A minibinder against a cyanobacterial 2Fe-2S ferredoxin

The starting design was a 94-residue minibinder that laid two helices and an N-terminal loop against the strands and adjoining loops of its target, a 2Fe-2S ferredoxin from Cyanobacteriota.

Target sequence: MSEPASPSPGMPQRHLVMVCQNRSCLRSGSERVLEQFQQYSCPQRLISASGCMGQCGSGPMVRVFPEGIWYCRVRPQDVKDIVQQHLDQGQPIHRLLHPRFHPPQDAYSFPGHSS

Starting binder sequence: GPPPGGGPGNYLNEDPEEAKRLFEQAIEFLKKAIEEIETLEEVKKLKMMVELLLGFLEDLTSEKVKELKKKLMEEAKELMKKLEELEKKYKAQQ

Predicted structure:
């Protein structure tokens, strides 16, 4: 039972996931977060460690490309949701979005508000 | 209208400094992982990861990142060559 690819046309379906391994993020458990993401490595997802992201007080930090998403306070148990909802289905995990880079008023705060 | 570069676009096409930082970190991560290889299974996993990196670099299409892409593609291809040599080495030891 396979669903056709998401109606999003032309998406390459590749993601680069960067997991911060800077000292402050490591103290918050980012090594286990990296290990959890690596269980989901596949031809569509490159999982890599990164250095400081400038937001280590909000660790463990995870960034996802090509979208440029900033996730913060990511725990190992959150990784499954990121993979299944965001990486597989294109739906970022709202509760993990870093509020400085993704204020709650992003596109979804204005669902009928055209500009 | 749709966001600029937001169709199937790659955010990194618009930000060469971010692309440089991102991919150089990914390459450095892979280099360190290659130095720690001990088994054929690890070689095969890292080959998949370098192939992914090459694909992500191929997705860079803007003029802003053209020189960066070329340099990083060559570095990634060198990593693949090292992995191919390691693969032959471990297969010969079977």
């Amino acid at each position: 039972m396979s669903e056709p690819a998401s109606p999003s046309p032309g998406m390459p379906q590749r993601h680069l996931v960067m997991v911060c391994q800077n000292r402050s993020c490591l103290r918050s458990g980012s090594e286990r977060v990296l290990e959890q993401f690596q269980q989901y490595s596949c031809p569509q997802r490159l999982i890599s460690a990164s250095g400081c992201m400038g937001q280590c007080g909000s660790g463990p930090m995870v960034r996802v490309f090509p979208e440029g998403i900033w996730y913060c306070r990511v725990r190992p148990q959150d990784v499954k949701d990121i993979v299944q909802q965001h990486l597989d289905q294109g739906q970022p995990i709202h509760r993990l979005l870093h509020p400085r880079f993704h204020p709650p008023q992003d596109a979804y705060s204005f669902p009928g508000h055209s500009s | 209208g749709p966001p600029p570069g937001g169709g199937p676009g790659n955010y990194l096409n618009e930000d060469p400094e971010e692309a440089k930082r991102l991919f150089e970190q990914a390459i450095e991560f892979l280099k360190k992982a290659i130095e720690e290889i001990e088994t054929l299974e690890e070689v095969k996993k890292l080959k998949m990861m370098v192939e992914l990196l090459l694909g992500f670099l191929e997705d860079l299409t803007s003029e802003k990142v053209k020189e960066l892409k070329k340099k990083l593609m060559e570095e990634a291809k060198e990593l693949m060559k090292k992995l191919e040599e390691l693969e032959k080495k471990y297969k010969a030891q079977q």

In the binder's loop, Tyr11 and Leu12 rested against target Phe65, and Tyr11 made a backbone hydrogen bond with target Pro66. Helix 1 covered target Leu16, Met18 and the stretch from Ser48 to Gly51, while helix 2 lay across target Arg14 to Leu16 and Ser41 to Leu46. Salt bridges joined binder Glu18 to target Arg63 and binder Asp59 to target Arg14.

All structures and binding effects described here came from calculation, not experiment. Each design was compared with its parent, the best design up to that point, and a substitution was carried forward only where stated.

1. F56S, in helix 2, underperformed in silico. The parent's phenylalanine had lain against target Arg14, His15, Leu16 and Phe65, whereas the serine variant could not be placed on the target with confidence. A small hydroxyl-bearing side chain offers little to a leucine and an aromatic ring, so the loss of nonpolar bulk was the likely cause.

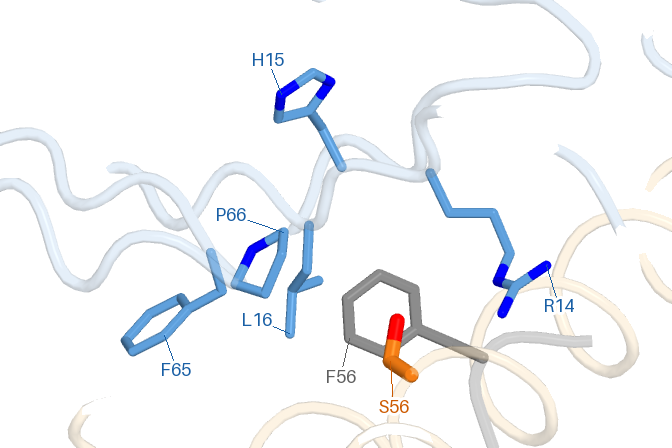
F56S beside target Arg14, His15, Leu16 and Phe65, with the old side chain in gray, the new one in orange and target residues in blue. These views use one predicted model apiece and draw its polar contacts as dashes; the discussion ignores those that don't recur across predictions.

2. With F29L, in helix 1, the modelled interaction got weaker. Binder Phe29 had covered Ser48 and Ala49 on a target strand, and no reliable arrangement of the complex emerged with leucine. Small residues leave a shallow surface, which a flat ring may have covered better than a shorter, branched side chain could.

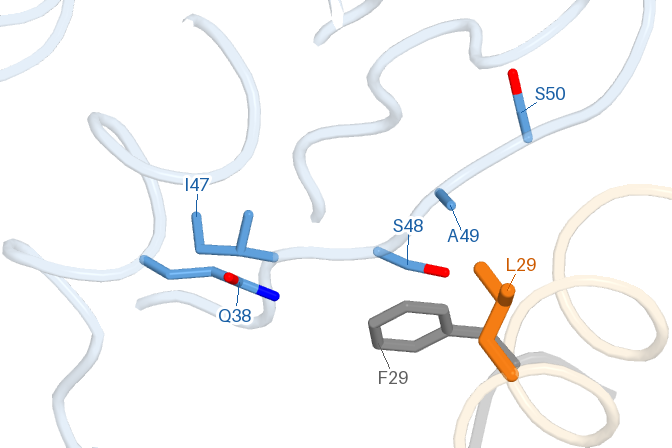
F29L, with the variant laid onto the parent's pose, near target Gln38, Ile47, Ser48, Ala49 and Ser50.

3. The helix 2 substitution L53T was inferior by the score. Binder Leu53 had only grazed target Leu46, and the variant's placement was uncertain, so direct contacts explained little. Threonine is more polar than leucine and less suited to a helix, and it may have unsettled the binder's own structure.

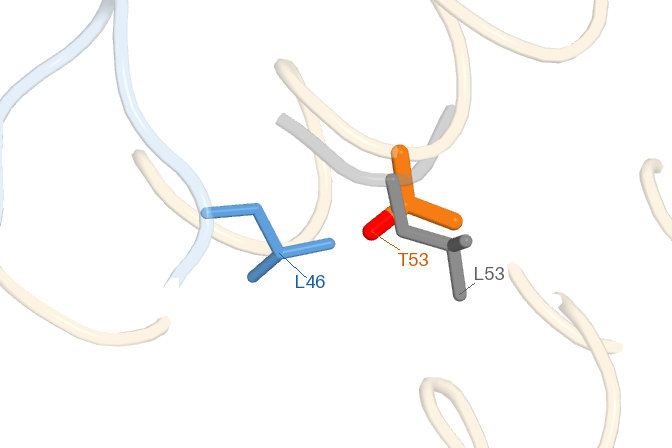
L53T next to target Leu46.

4. Q25I, in helix 1, weakened the modelled interaction. The glutamine had rested on target Ser50 and formed a hydrogen bond to the backbone of target Gly51. Isoleucine has no side-chain group that can make such a bond, which may explain why this design found no dependable binding pose.

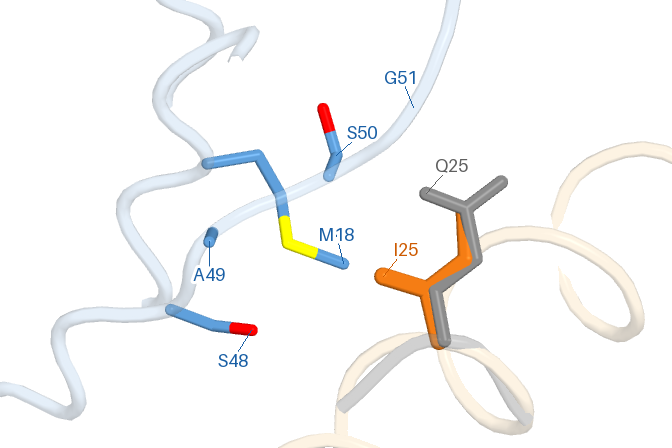
Q25I among target Met18, Ser48, Ala49, Ser50 and Gly51.

5. The design carrying F23A, also in helix 1, underperformed its parent in silico. Binder Phe23 had made only glancing contact with target Leu16, and alanine made no lasting contact. The hydrogen bond from binder Gln25 to target Gly51 disappeared too, suggesting that the ring had helped hold the helix in position.

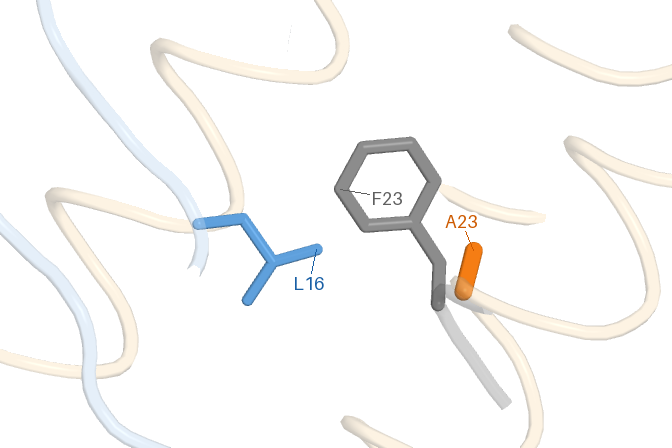
F23A alongside target Leu16.

6. N10E, in the N-terminal loop, left the modelled interaction about the same. Asparagine had touched target Pro66, whereas glutamate found no steady partner and the binder shifted on the target. The asparagine's contact therefore seemed dispensable, although the parent was retained.

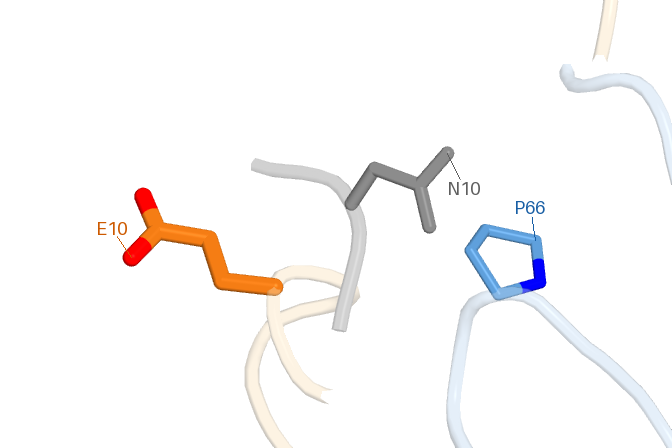
N10E near target Pro66.

7. L52A, in helix 2, outperformed the parent in silico by a wide margin. Leucine had contacted target Arg14 and the whole run from Pro43 to Leu46, while alanine touched only Pro43 and Leu46. A plausible reading is that leucine crowded the place where this target loop enters a strand, and that a methyl group let the helix sit more comfortably. This design became the parent.

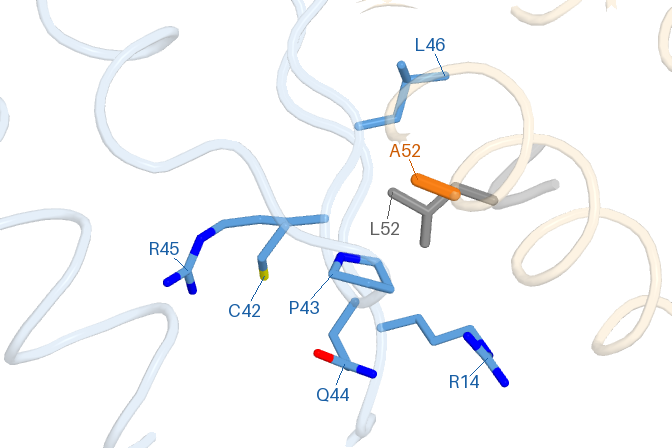
L52A facing target Arg14 and the segment from Cys42 to Leu46.

8. G55D, one turn farther along helix 2, was far inferior by the score. The glycine's backbone had made a hydrogen bond with target Arg14. Aspartate lay against that arginine without the bond or a salt bridge, the binder moved, and binder Ala52 lost contact with target Leu46. Although the charges were complementary, there appeared to be too little room for this side chain.

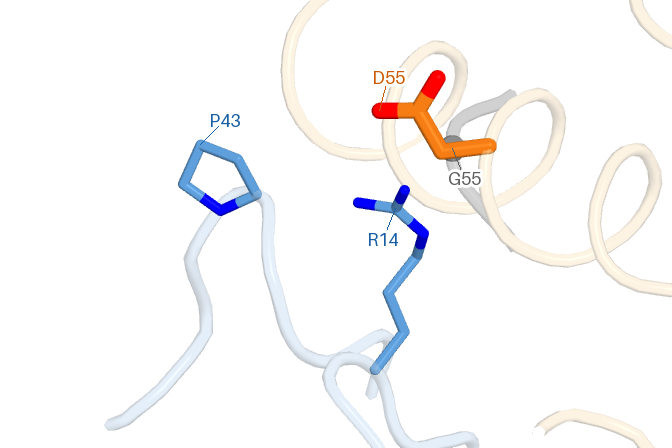
G55D with target Arg14 and Pro43.

9. The modelled interaction got stronger with M49Q, in helix 2. Methionine had leaned on target Leu46; glutamine kept that contact, reached target Ser41 and formed hydrogen bonds to the backbone of target Arg45 and Ile47. Elsewhere, binder Phe29 gained contact with target Leu34, and binder Met48 parted from target Ser41. An amide can both donate and accept hydrogen bonds, which probably made it a good match for the exposed backbone of the strand. The substitution was carried forward with L52A.

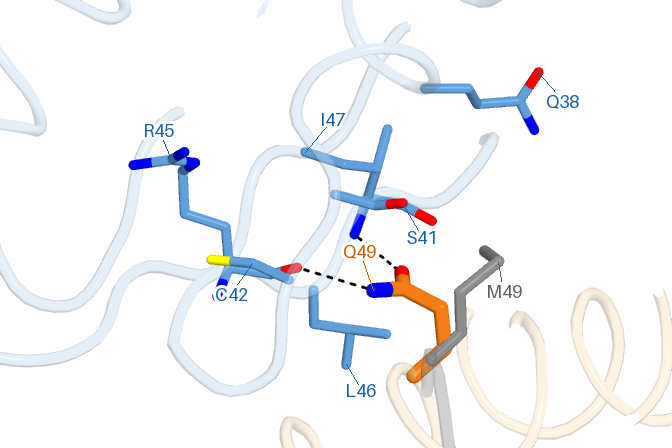
M49Q beside target Ser41, Arg45, Leu46 and Ile47.

10. Q49L, at the same position, greatly underperformed in silico. Leucine still touched target Leu46, but the bonds to the strand backbone and the contact with target Ser41 were gone, and binder Phe29 no longer reached target Leu34. Since methionine and leucine both ranked below glutamine, nonpolar contact alone seemed a poor replacement for the amide's hydrogen bonds.

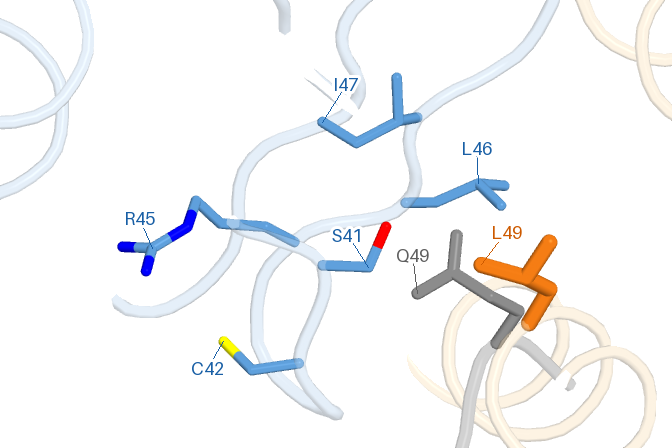
Q49L beside target Ser41, Arg45, Leu46 and Ile47.

11. L22A, in helix 1, was about level with the parent by the score. Leucine had sat against target Met18 and Phe65, and alanine merely brushed these and target Leu16. Binder Glu18 came into contact with target Phe65, perhaps making up for some of the lost packing. Leucine stayed in the parent.

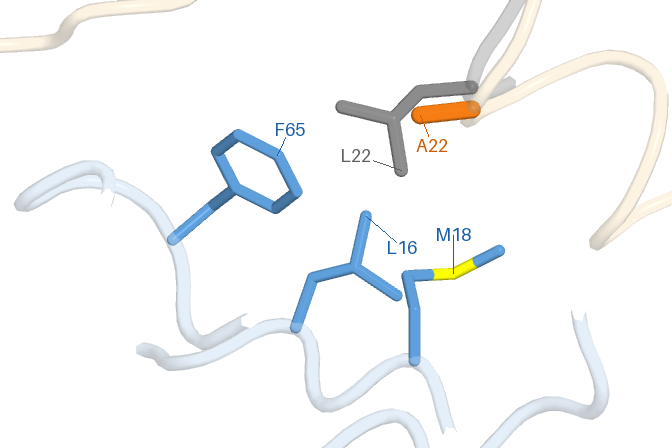
L22A opposite target Leu16, Met18 and Phe65.

12. D59E, in helix 2, made little difference in silico. The longer acid preserved the salt bridge with target Arg14 and also lay against that residue. Binder Tyr11 gained a hydrogen bond to target Arg63, but binder Gly55 lost its backbone bond to target Arg14. These changes may have cancelled out, and aspartate was kept.

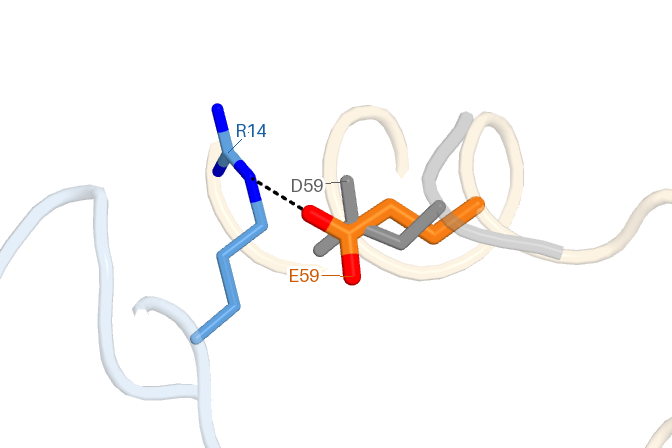
D59E next to target Arg14.

13. With G5I, in the N-terminal loop, the modelled interaction was essentially unchanged. Glycine had lacked a consistent partner, whereas isoleucine reached target Ile69, Pro92 and Leu97. The cost of ordering a flexible, glycine-rich segment may have offset this new hydrophobic contact, and the substitution was not kept.

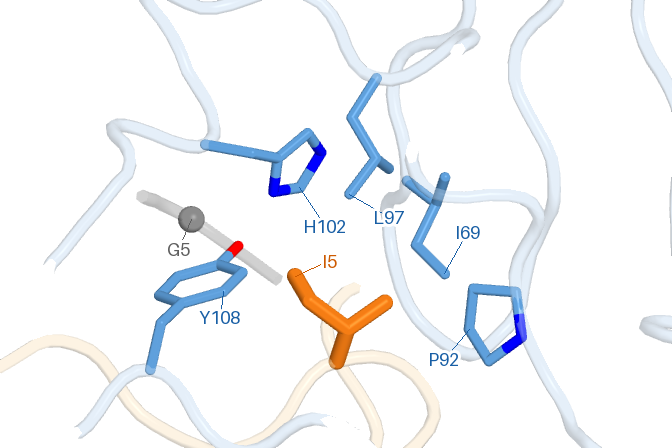
G5I, with the parent laid onto the new pose, near target Ile69, Pro92, Leu97, His102 and Tyr108.

14. G7H, in the same loop, performed about as well as the parent in silico. Histidine met target Glu67, where glycine had made no persistent contact, while binder Gln25 lost its packing against target Ser50. An added contact from this loop again brought no net benefit, and the parent stood.

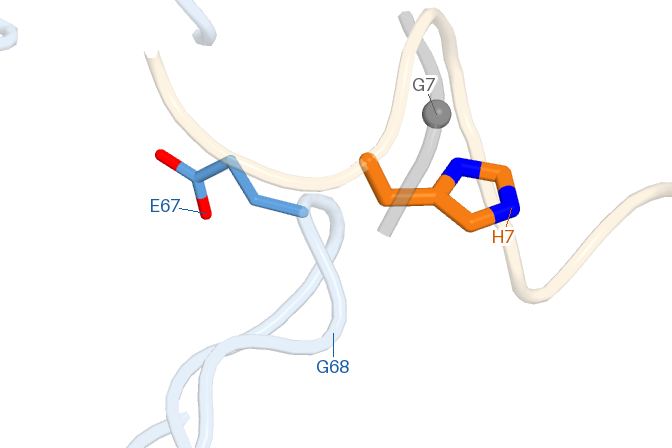
G7H near target Glu67 and Gly68.

15. F56L, in helix 2, was superior by the score. Leucine retained the ring's contacts with target Arg14, His15 and Leu16, gave up those with Phe65 and Pro66, and added one with Leu46. Binder Gln25 also moved its packing from target Ser50 to Met18. Taken with the serine result, this suggested that the site favored a hydrophobic side chain without requiring an aromatic one, and that leucine fitted better near the two target leucines. This design became the parent.

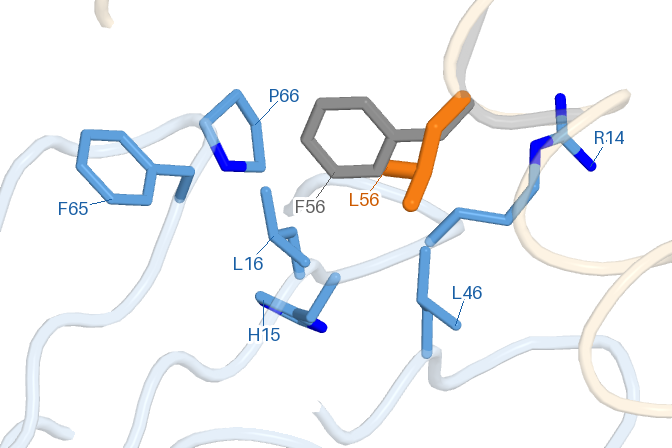
F56L among target Arg14, His15, Leu16, Leu46, Phe65 and Pro66.

16. L22W, in helix 1, roughly matched the parent by the score. Tryptophan kept leucine's contacts with target Met18 and Phe65 and extended to target Met53, while binder Phe23 settled against target Leu16. However, binder Glu18 lost its salt bridge to target Arg63, and binder Gln25 left target Met18. With alanine and tryptophan both neutral, the position appeared tolerant of size, and leucine was retained.

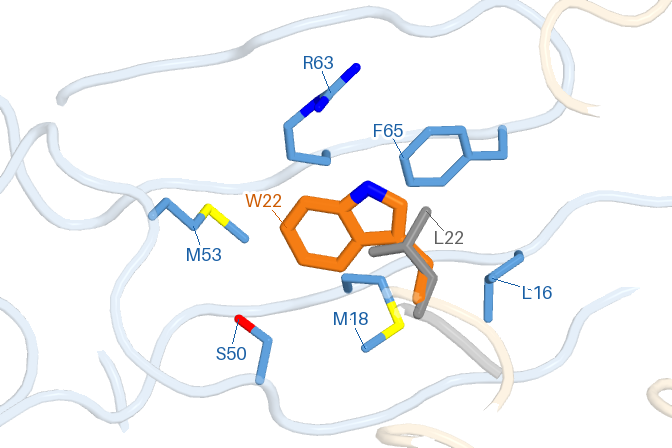
L22W facing target Leu16, Met18, Met53, Arg63 and Phe65.

The best design overall was M49Q/L52A/F56L, with all three substitutions in helix 2. It far outperformed the starting design in silico, and its interface was predicted with confidence.

Final binder sequence: GPPPGGGPGNYLNEDPEEAKRLFEQAIEFLKKAIEEIETLEEVKKLKMQVEALLGLLEDLTSEKVKELKKKLMEEAKELMKKLEELEKKYKAQQ

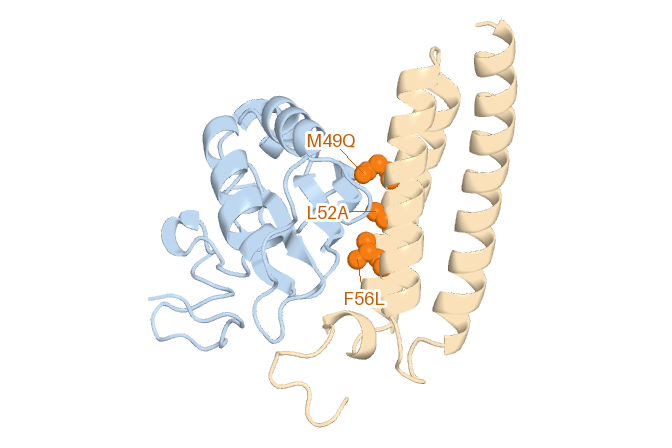
The whole final complex, with the target in pale blue, the binder in pale orange and the M49Q/L52A/F56L side chains as orange spheres.

Against this target, the predictions favored a helix 2 closely fitted to the surface formed by target Arg14 to Leu16 and Pro43 to Ile47. On the binder, that meant glutamine at position 49 to bond with the strand backbone, a small alanine at 52, glycine at 55 beside target Arg14, and hydrophobic leucines at 53 and 56. Either aspartate or glutamate at 59 supplied the salt bridge to that arginine.

In helix 1, the predictions favored keeping Gln25 for its bond to target Gly51, Phe29 over target Ser48 and Ala49, and Phe23, probably as structural support. Binder Tyr11 and Leu12 still rested on target Phe65 in the final design but were never varied. Binder position 22 accepted small and large nonpolar side chains, and the substitutions tried at loop positions 5, 7 and 10 made little difference.

The predictions argued against leucine at binder position 52 or aspartate at 55, against nonpolar replacements for the glutamines at 25 and 49, against small polar residues at 53 and 56, and against removing the rings at 23 and 29. Suitable size and hydrogen bonds to the target's backbone appeared to matter more than reaching additional target residues.